The target is a YncE family protein from Bacillales, or possibly one domain of it. The site is made mostly of loops, where aromatic and aliphatic side chains lie among asparagines, serines and aspartates. The binder is a 94-residue minibinder with four helices.

Target sequence: MDFIPVGDSPNDIVFTPDGTRAYVTNFNDDNVQVIATATNTILGLPIPVGNGANKNAITPDGSRVYVTNFVDGSVSVIDTATNAVIGAPIPVGAGPDGIAITPNGLRAYVVNSTAGNVSIIDTTLNIVLGLPIPVGLLPGEIAITPDGTRAYVTNFSSASVSVIDTASNAVIATIPVGNNPTAIAITPDGSRAYVTNGGSDTVSIIHIAANTVIAPTITVGDSPNGIAITPDGTKAYVTNSLSPNISIINTSSNTVSSLPLTNTGYTGIGITPITI

Starting binder: KRKMSFIFRLALKIAAAIISQEEKKGGDEEDIKEALKEFLKETMGLDPSDDLIDDLLKIGQAILDGKDVDDDLYDKADEKFRKLWRKYIKRKKK

Computed backbone of the complex, before any changes:
């Protein structure tokens, strides 16, 4: 694990598809920093965005990074060729958090956490399409299936995951999970979603074809808040915000092992997805 | 330095956003306090003390102003919030 000095409150990181650059949001500093991954160095000056730079997503062709500005209720767009913001911030709903871009690169789905809904951005025009899609209370993270047909949204205060059909932009299912779902990751083959339940200390597994939870749920550490699945789909890494460990799930057997962390599970940036 | 819990960070983000939104509407300090208290109660199911609300708003304002917050204030607010969250989790597990 390499440490790279970034701003005072790093919140999210995405990698360009070629793996040569990373874009890190700094919530308190209202900027994005660019890292050259080969040298682990910061490239250029921080890129100013809106207030409360929160989550980000990168287009499949690597040409644009969309950054949610939690405090401002907007999305900033960064051109990766220039590392400069394109145009004015795109207004969305209150408290934008998770953001995901469809595999074809044409739509971005933005979770408006405090508003309780999802905005859709046309990535060609950089405008919001239609009315926001209502979901559950305090939605946080979103994952889109590899085939681009469904989006899964965690509802932190509703103990559920909303499923959005990306063709109709309608919620087609609301799946009960454990208490306080925080993060979600979809296997590369699109068959399963793993949902961390921060209030239950578990991971729920969703069978995507059926939109149902697979029993039994998986017990992990205390207050899980992040999950990433390896590119080969064989392991899921779960960060536990209130215990000094990482839980590692074997996705074929759904068995769990633990990786202890030095100095507790409360360290601030040990939870960055390594590769998506 | 100890990493903030995910839930405390979320509460601070919400506090900063509520300060900004209420001030744009012409809301005063009491409007801001009530908005945060109501959001934490109604949306997150948390019943914070007035002391914790005051701490969250002081830190949230410092975030908006780009100012450093005294480490002691951070640590005290984080400790209060972790206790509130653990109490909430115990109720849910029953």
């Amino acid at each position: 694990m390499d440490f790279i000095p970034v701003g005072d409150s790093p919140n999210d990181i995405v990698f360009t598809p070629d793996g040569t650059r990373a874009y890190v949001t700094n919530f308190n500093d209202d900027n994005v920093q660019v890292i050259a991954t080969a040298t682990n160095t910061i490239l250029g000056l921080p890129i100013p965005v809106g207030n409360g730079a929160n989550k980000n997503a990168i287009t499949p062709d690597g040409s644009r990074v969309y950054v949610t500005n939690f405090v401002d209720g907007s999305v900033s767009v960064i051109d990766t060729a220039t590392n400069a913001v394109i145009g004015a911030p795109i207004p969305v709903g209150a408290g934008p958090d998770g953001i995901a871009i469809t595999p074809n690169g044409l739509r971005a789905y933005v979770v408006n956490s405090t508003a309780g809904n999802v905005s859709i951005i046309d990535t060609t025009l950089n405008i919001v399409l239609g009315l926001p899609i209502p979901v559950g209370l305090l939605p946080g993270e979103i994952a889109i299936t590899p085939d681009g047909t469904r989006a899964y949204v965690t509802n932190f205060s509703s103990a559920s995951v909303s499923v959005i059909d990306t063709a109709s932009n309608a919620v087609i299912a609301t799946i009960p999970v454990g208490n306080n779902p925080t993060a979600i990751a979809i296997t590369p083959d699109g068959s399963r979603a793993y949902v961390t339940n921060g209030g239950s200390d578990t991971v729920s597994i969703i069978h995507i074809a059926a939109n149902t939870v697979i029993a039994p749920t998986i017990t992990v550490g205390d207050s899980p808040n992040g999950i990433a699945i390896t590119p080969d789909g064989t392991k899921a890494y779960v960060t536990n915000s209130l215990s000094p460990n990482i839980s590692i799930i074997n996705t074929s057997s759904n068995t769990v092992s633990s990786l202890p962390l030095t100095n507790t599970g409360y360290t601030g940036i040990g939870i960055t997805p390594i590769t998506i | 330095k100890r990493k903030m819990s995910f839930i405390f960070r979320l509460a601070l983000k919400i506090a900063a956003a509520i300060i900004s939104q209420e001030e744009k509407k012409g809301g005063d300090e009491e409007d801001i306090k009530e908005a945060l208290k109501e959001f934490l109660k109604e949306t997150m199911g948390l019943d914070p003390s007035d002391d914790l609300i005051d701490d969250l708003l002081k830190i949230g304002q410092a975030i908006l102003d780009g100012k450093d917050v005294d480490d002691d204030l951070y640590d005290k607010a984080d400790e209060k919030f972790r206790k509130l969250w653990r109490k909430y989790i115990k109720r849910k597990k029953k």

All structures and outcomes here are computed, and none is measured. Each mutant is built on the best design so far, the incumbent, and compared with it.

Problem: Binder F39, in helix 2, rests on target T114 and L138, and binder W85, in helix 4, on target F156 and N180. Is F39L/W85T predicted to bind more tightly or more loosely?

Solution: Far more loosely. L39 only grazes T114, T85 has no lasting contact, and the binder shifts. The smaller side chains probably cannot reach across the gap, though their separate effects are unknown.

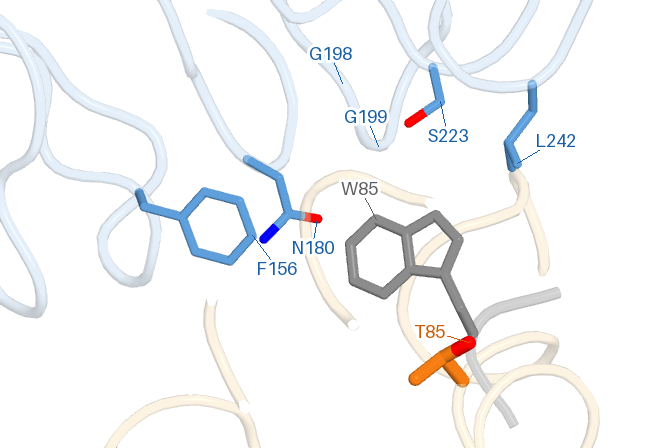
W85T near target F156 and N180, with the old side chain gray, the new one orange and the target's residues blue. In every panel, a dashed line is a polar contact in that particular model; some don't hold up in repeat predictions, and the text doesn't count them.

Problem: Binder K3, in the opening loop, brushes target I269. Predicted gain, loss or no change from K3R?

Solution: No change, so K3 stays. Arginine keeps the positive charge and finds no steady partner.

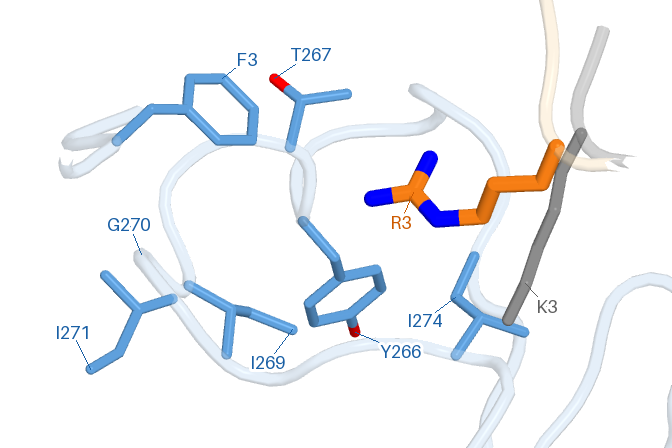
K3R near target Y266, T267 and I269.

Problem: Binder S20, in helix 1, just reaches target V71. True or false: S20Y and the incumbent are predicted to bind about equally?

Solution: False; the mutant does better and becomes the incumbent. The pose adjusts, and Y20 lies against target V71 and D72. The ring likely covers surface that serine is too short to bury.

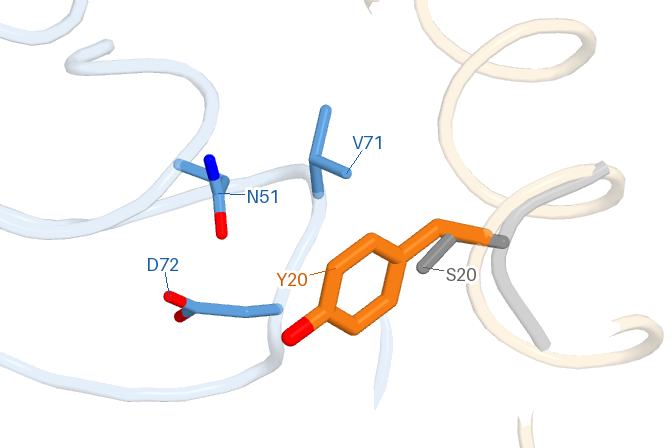
S20Y near target N51, V71 and D72.

Problem: In helix 1, binder R9 hydrogen-bonds to target N11 and the backbone of P10, while binder L10 skims target L138 and F156. Does R9V/L10V tighten or loosen predicted binding?

Solution: It loosens it greatly. Neither valine holds a contact, the pose moves, and binder I14 leaves target F70. Valine cannot make arginine's side-chain hydrogen bonds and is a poor helix former, so either replacement could be responsible.

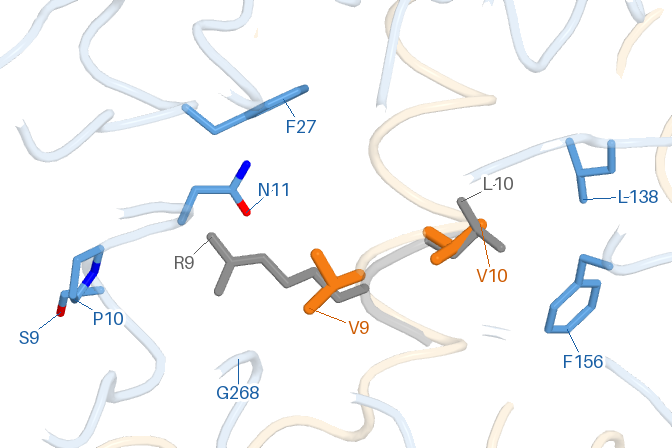
R9V/L10V near target P10, N11, L138 and F156.

Problem: In helix 4, binder I89 sits on target G199, and binder K92 lightly touches target N179. What is the forecast for I89K/K92L: gain, loss or no change?

Solution: Gain, and both replacements carry forward. K89 keeps G199, forms salt bridges with target D201 and D222, and hydrogen-bonds to S223. L92 packs against N179 and G199. As the pose shifts, binder W85 gains target G198 and G199, and binder R82 gains target L242. A positive charge between two aspartates is a plausible cause, but the replacements arrive together.

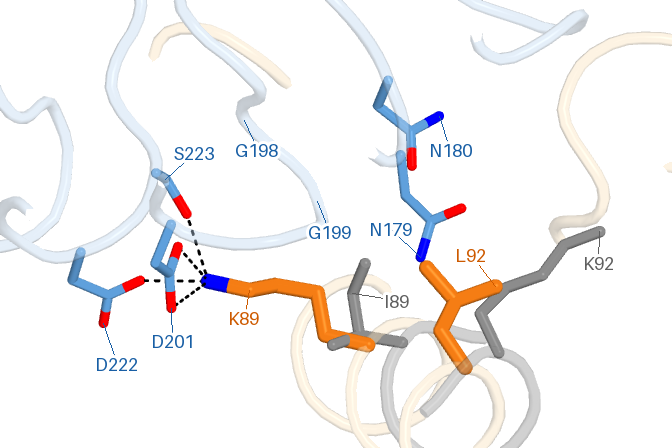
I89K/K92L near target N179, G199, D201, D222 and S223.

Problem: Binder K3 now grazes target G265. The claim is that K3P matches the incumbent in predicted binding. True or false?

Solution: True, so the incumbent stands. Proline settles against target T264 and G265, but this peripheral contact apparently adds little.

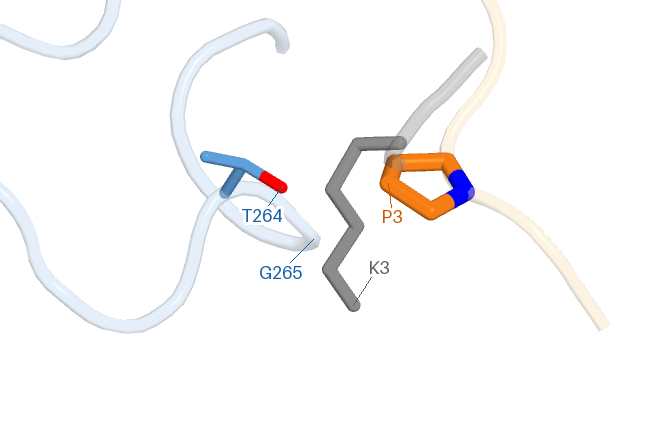
K3P near target T264 and G265.

Problem: Binder M44, in helix 2, leans on target L138. Is M44Y expected to hold more tightly or more loosely?

Solution: Much more loosely. Y44 meets target F156 instead, and binder R9, I14 and R82 lose their contacts with target N11, F70 and L242. A rigid ring probably disturbs a space that flexible methionine fits.

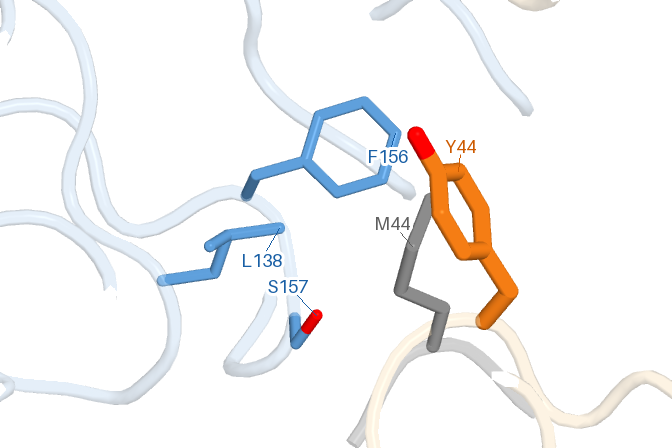
M44Y near target L138, F156 and S157.

Problem: Binder K3 skims target G265, and binder K76, in helix 4, has no regular target contact. Computed gain, loss or no change from K3P/K76Q?

Solution: No change, and neither is kept. Neither new residue engages the target steadily, which suggests that the earlier proline contact is marginal.

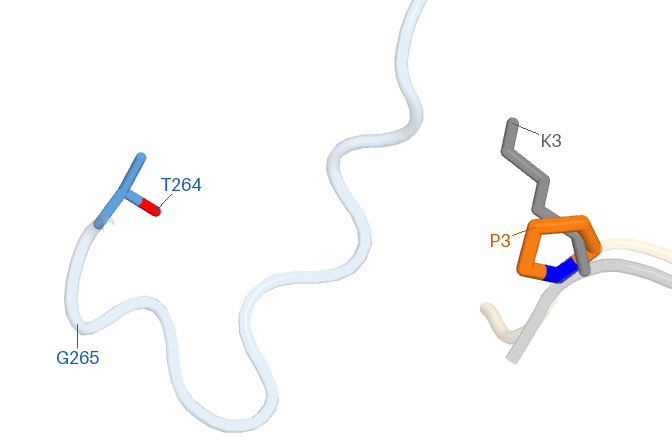
K3P near target T264 and G265.

Problem: Binder D70 lies in a loop with no steady target contact. True or false: D70P leaves predicted binding about the same?

Solution: True, and D70 remains. Proline makes no lasting contact either, and the loop seems to tolerate its restricted backbone.

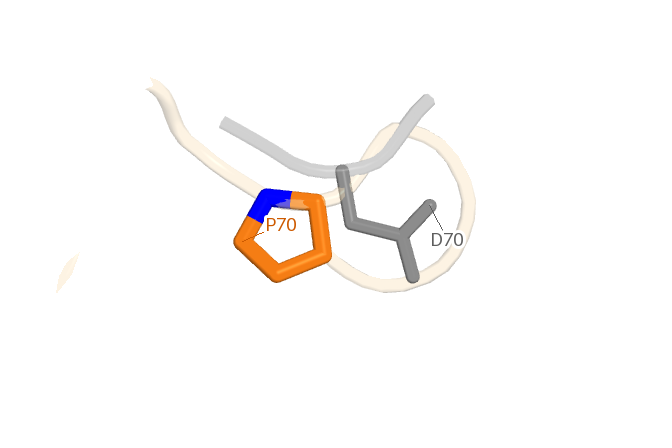
D70P, with no target residue close enough to be drawn.

Problem: In helix 1, binder L10 now packs against target F156, and binder I14 against target F70. Should L10A/I14L bind more tightly or more loosely in the model?

Solution: More loosely. A10 loses its contact, and L14 only brushes target F70 and T114. Poorer packing against the two target rings is the likely cost, though neither replacement is tested alone.

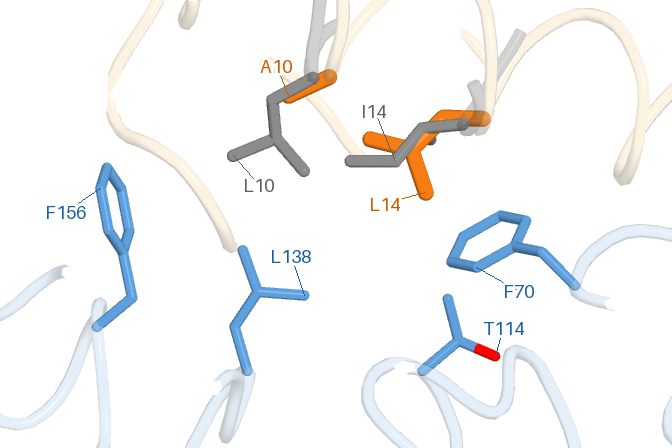
L10A/I14L near target F70, T114, L138 and F156.

Problem: Binder K13, in helix 1, lies against target F27 and F70 and hydrogen-bonds to N54. Predicted gain, loss or no change from K13I?

Solution: A large loss. Isoleucine still touches both rings but cannot bond to N54. Binder Y20 also loses target D72, although binder L64 gains target V71. Hydrophobic contact alone seems insufficient here.

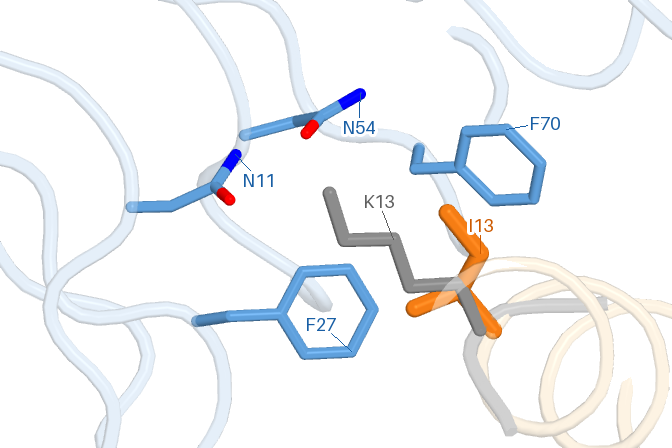
K13I near target N11, F27, N54 and F70.

Problem: Binder L10 touches target F156, while binder K89 contacts target G199, D201, D222 and S223. True or false: L10I/K89M is expected to equal the incumbent?

Solution: False; it does far worse. M89 keeps only G199, and I10 just reaches target L138. The pose shifts, and binder F6, R9 and R82 lose target F156, N11 and L242. The missing salt bridges probably matter, but a β-branched residue at position 10 may also hurt.

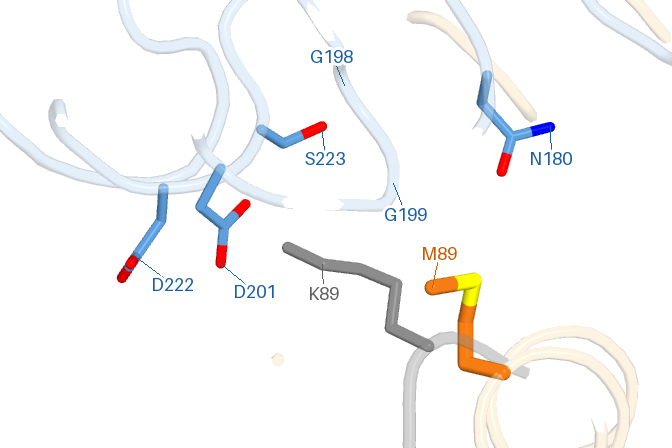
K89M near target G199, D201, D222 and S223.

Problem: Binder K13 spans target F27, F70 and N54. Is predicted binding tighter or looser with K13S?

Solution: Looser. Serine still contacts both rings but, like isoleucine, misses N54. This suggests that polarity is not enough without lysine's reach or charge. The contacts do not clearly explain why serine costs less than isoleucine.

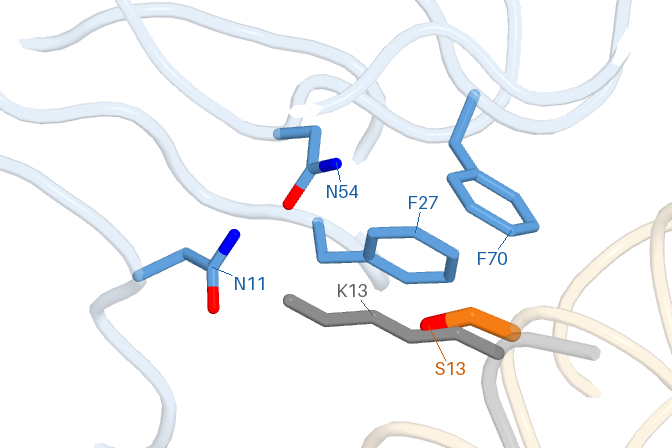
K13S near target N11, F27, N54 and F70.

Problem: Binder W85 covers target F156, N180, G198 and G199 and hydrogen-bonds to S223. Does the model give W85H a gain, a loss or no change?

Solution: Loss. Histidine only grazes target S223 and L242, and binder R82 lets go of L242. New contacts from binder K3 and S5 do not compensate. Like threonine, histidine is probably too small to cover this patch.

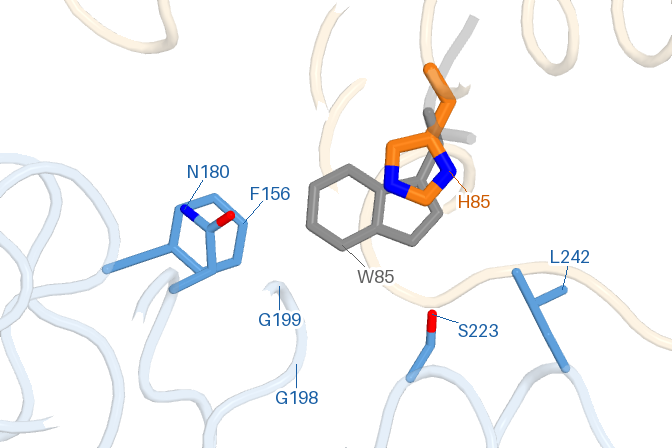
W85H near target F156, N180, G198, G199 and S223.

Problem: In helix 1, binder F6 packs against target F156, T182 and N225, and binder A16 skims target V71. True or false: F6Y/A16V is predicted to bind about as well as the incumbent?

Solution: True, and neither is adopted. V16 gains packing against target F27 and V71, while Y6 keeps T182 and N225 but drops F156. Binder R9 and I63 lose target N11 and F27. The gains and losses may cancel.

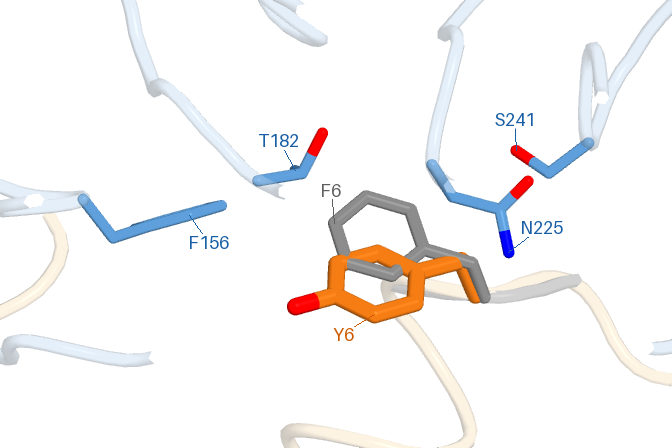
F6Y near target F156, T182 and N225.

Problem: In helix 4, binder R86 brushes target D222 and L242, and binder Y88 both packs against and hydrogen-bonds to target N180. Is R86N/Y88H expected to bind more tightly or more loosely?

Solution: Neither; it binds about as well in the model, and the incumbent stays. N86 has no steady contact, but H88 preserves the hydrogen bond to N180, which may matter more than the packing.

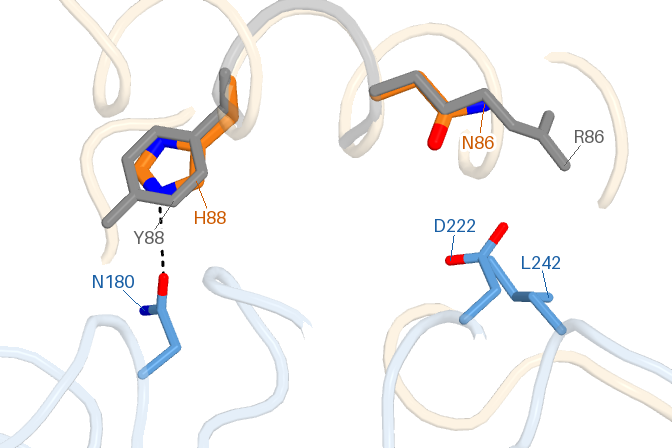
R86N/Y88H near target N180, D222 and L242.

Problem: Binder L92 rests on target N179 and G199. Predicted gain, loss or no change from L92Q?

Solution: No change, so L92 stays. Glutamine only grazes N179, so leucine's packing seems dispensable. This points toward K89 as the source of the earlier gain, although removing K92 may also have helped.

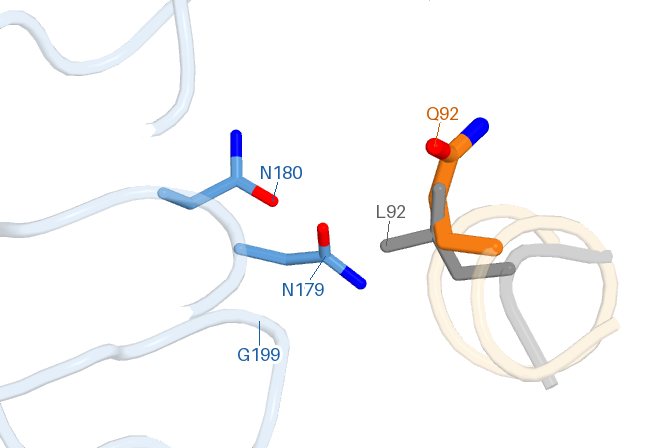
L92Q near target N179, N180 and G199.

The best design is S20Y/I89K/K92L. It is predicted to bind better than the starting binder, and its interface is modelled with confidence.

Final binder: KRKMSFIFRLALKIAAAIIYQEEKKGGDEEDIKEALKEFLKETMGLDPSDDLIDDLLKIGQAILDGKDVDDDLYDKADEKFRKLWRKYKKRLKK

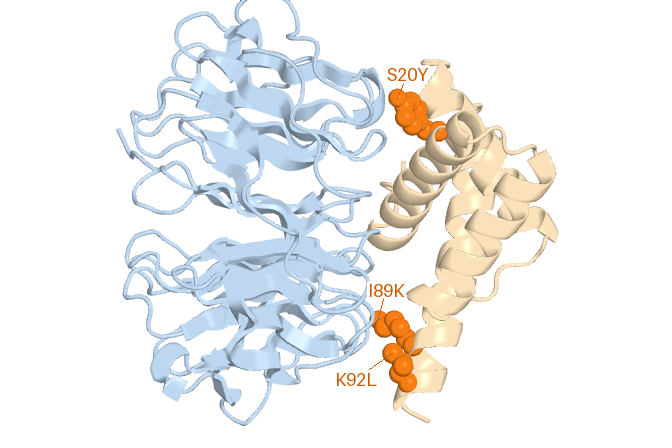
The final complex, with the target pale blue, the binder pale orange and the side chains that differ from the start as orange spheres.

The predictions favor a binder anchored through helices 1 and 4. Binder position 13 wants a lysine that crosses target F27 and F70 to reach N54, and position 20 a large ring such as tyrosine over target V71 and D72. Position 85 wants tryptophan across target F156, N180, G198 and G199, and position 89 appears to want a positive charge between target D201 and D222. Between the anchors, flexible methionine suits binder position 44, against target L138. Binder R9, L10, I14 and F39 look worth keeping, although they change only in pairs.

Binder positions 3, 70, 76, 86, 88 and 92 tolerate the replacements tried, as do 6 and 16 together. The predictions argue against shrinking the large side chains that touch the target, trading the anchoring lysines for uncharged residues, or putting tyrosine at position 44.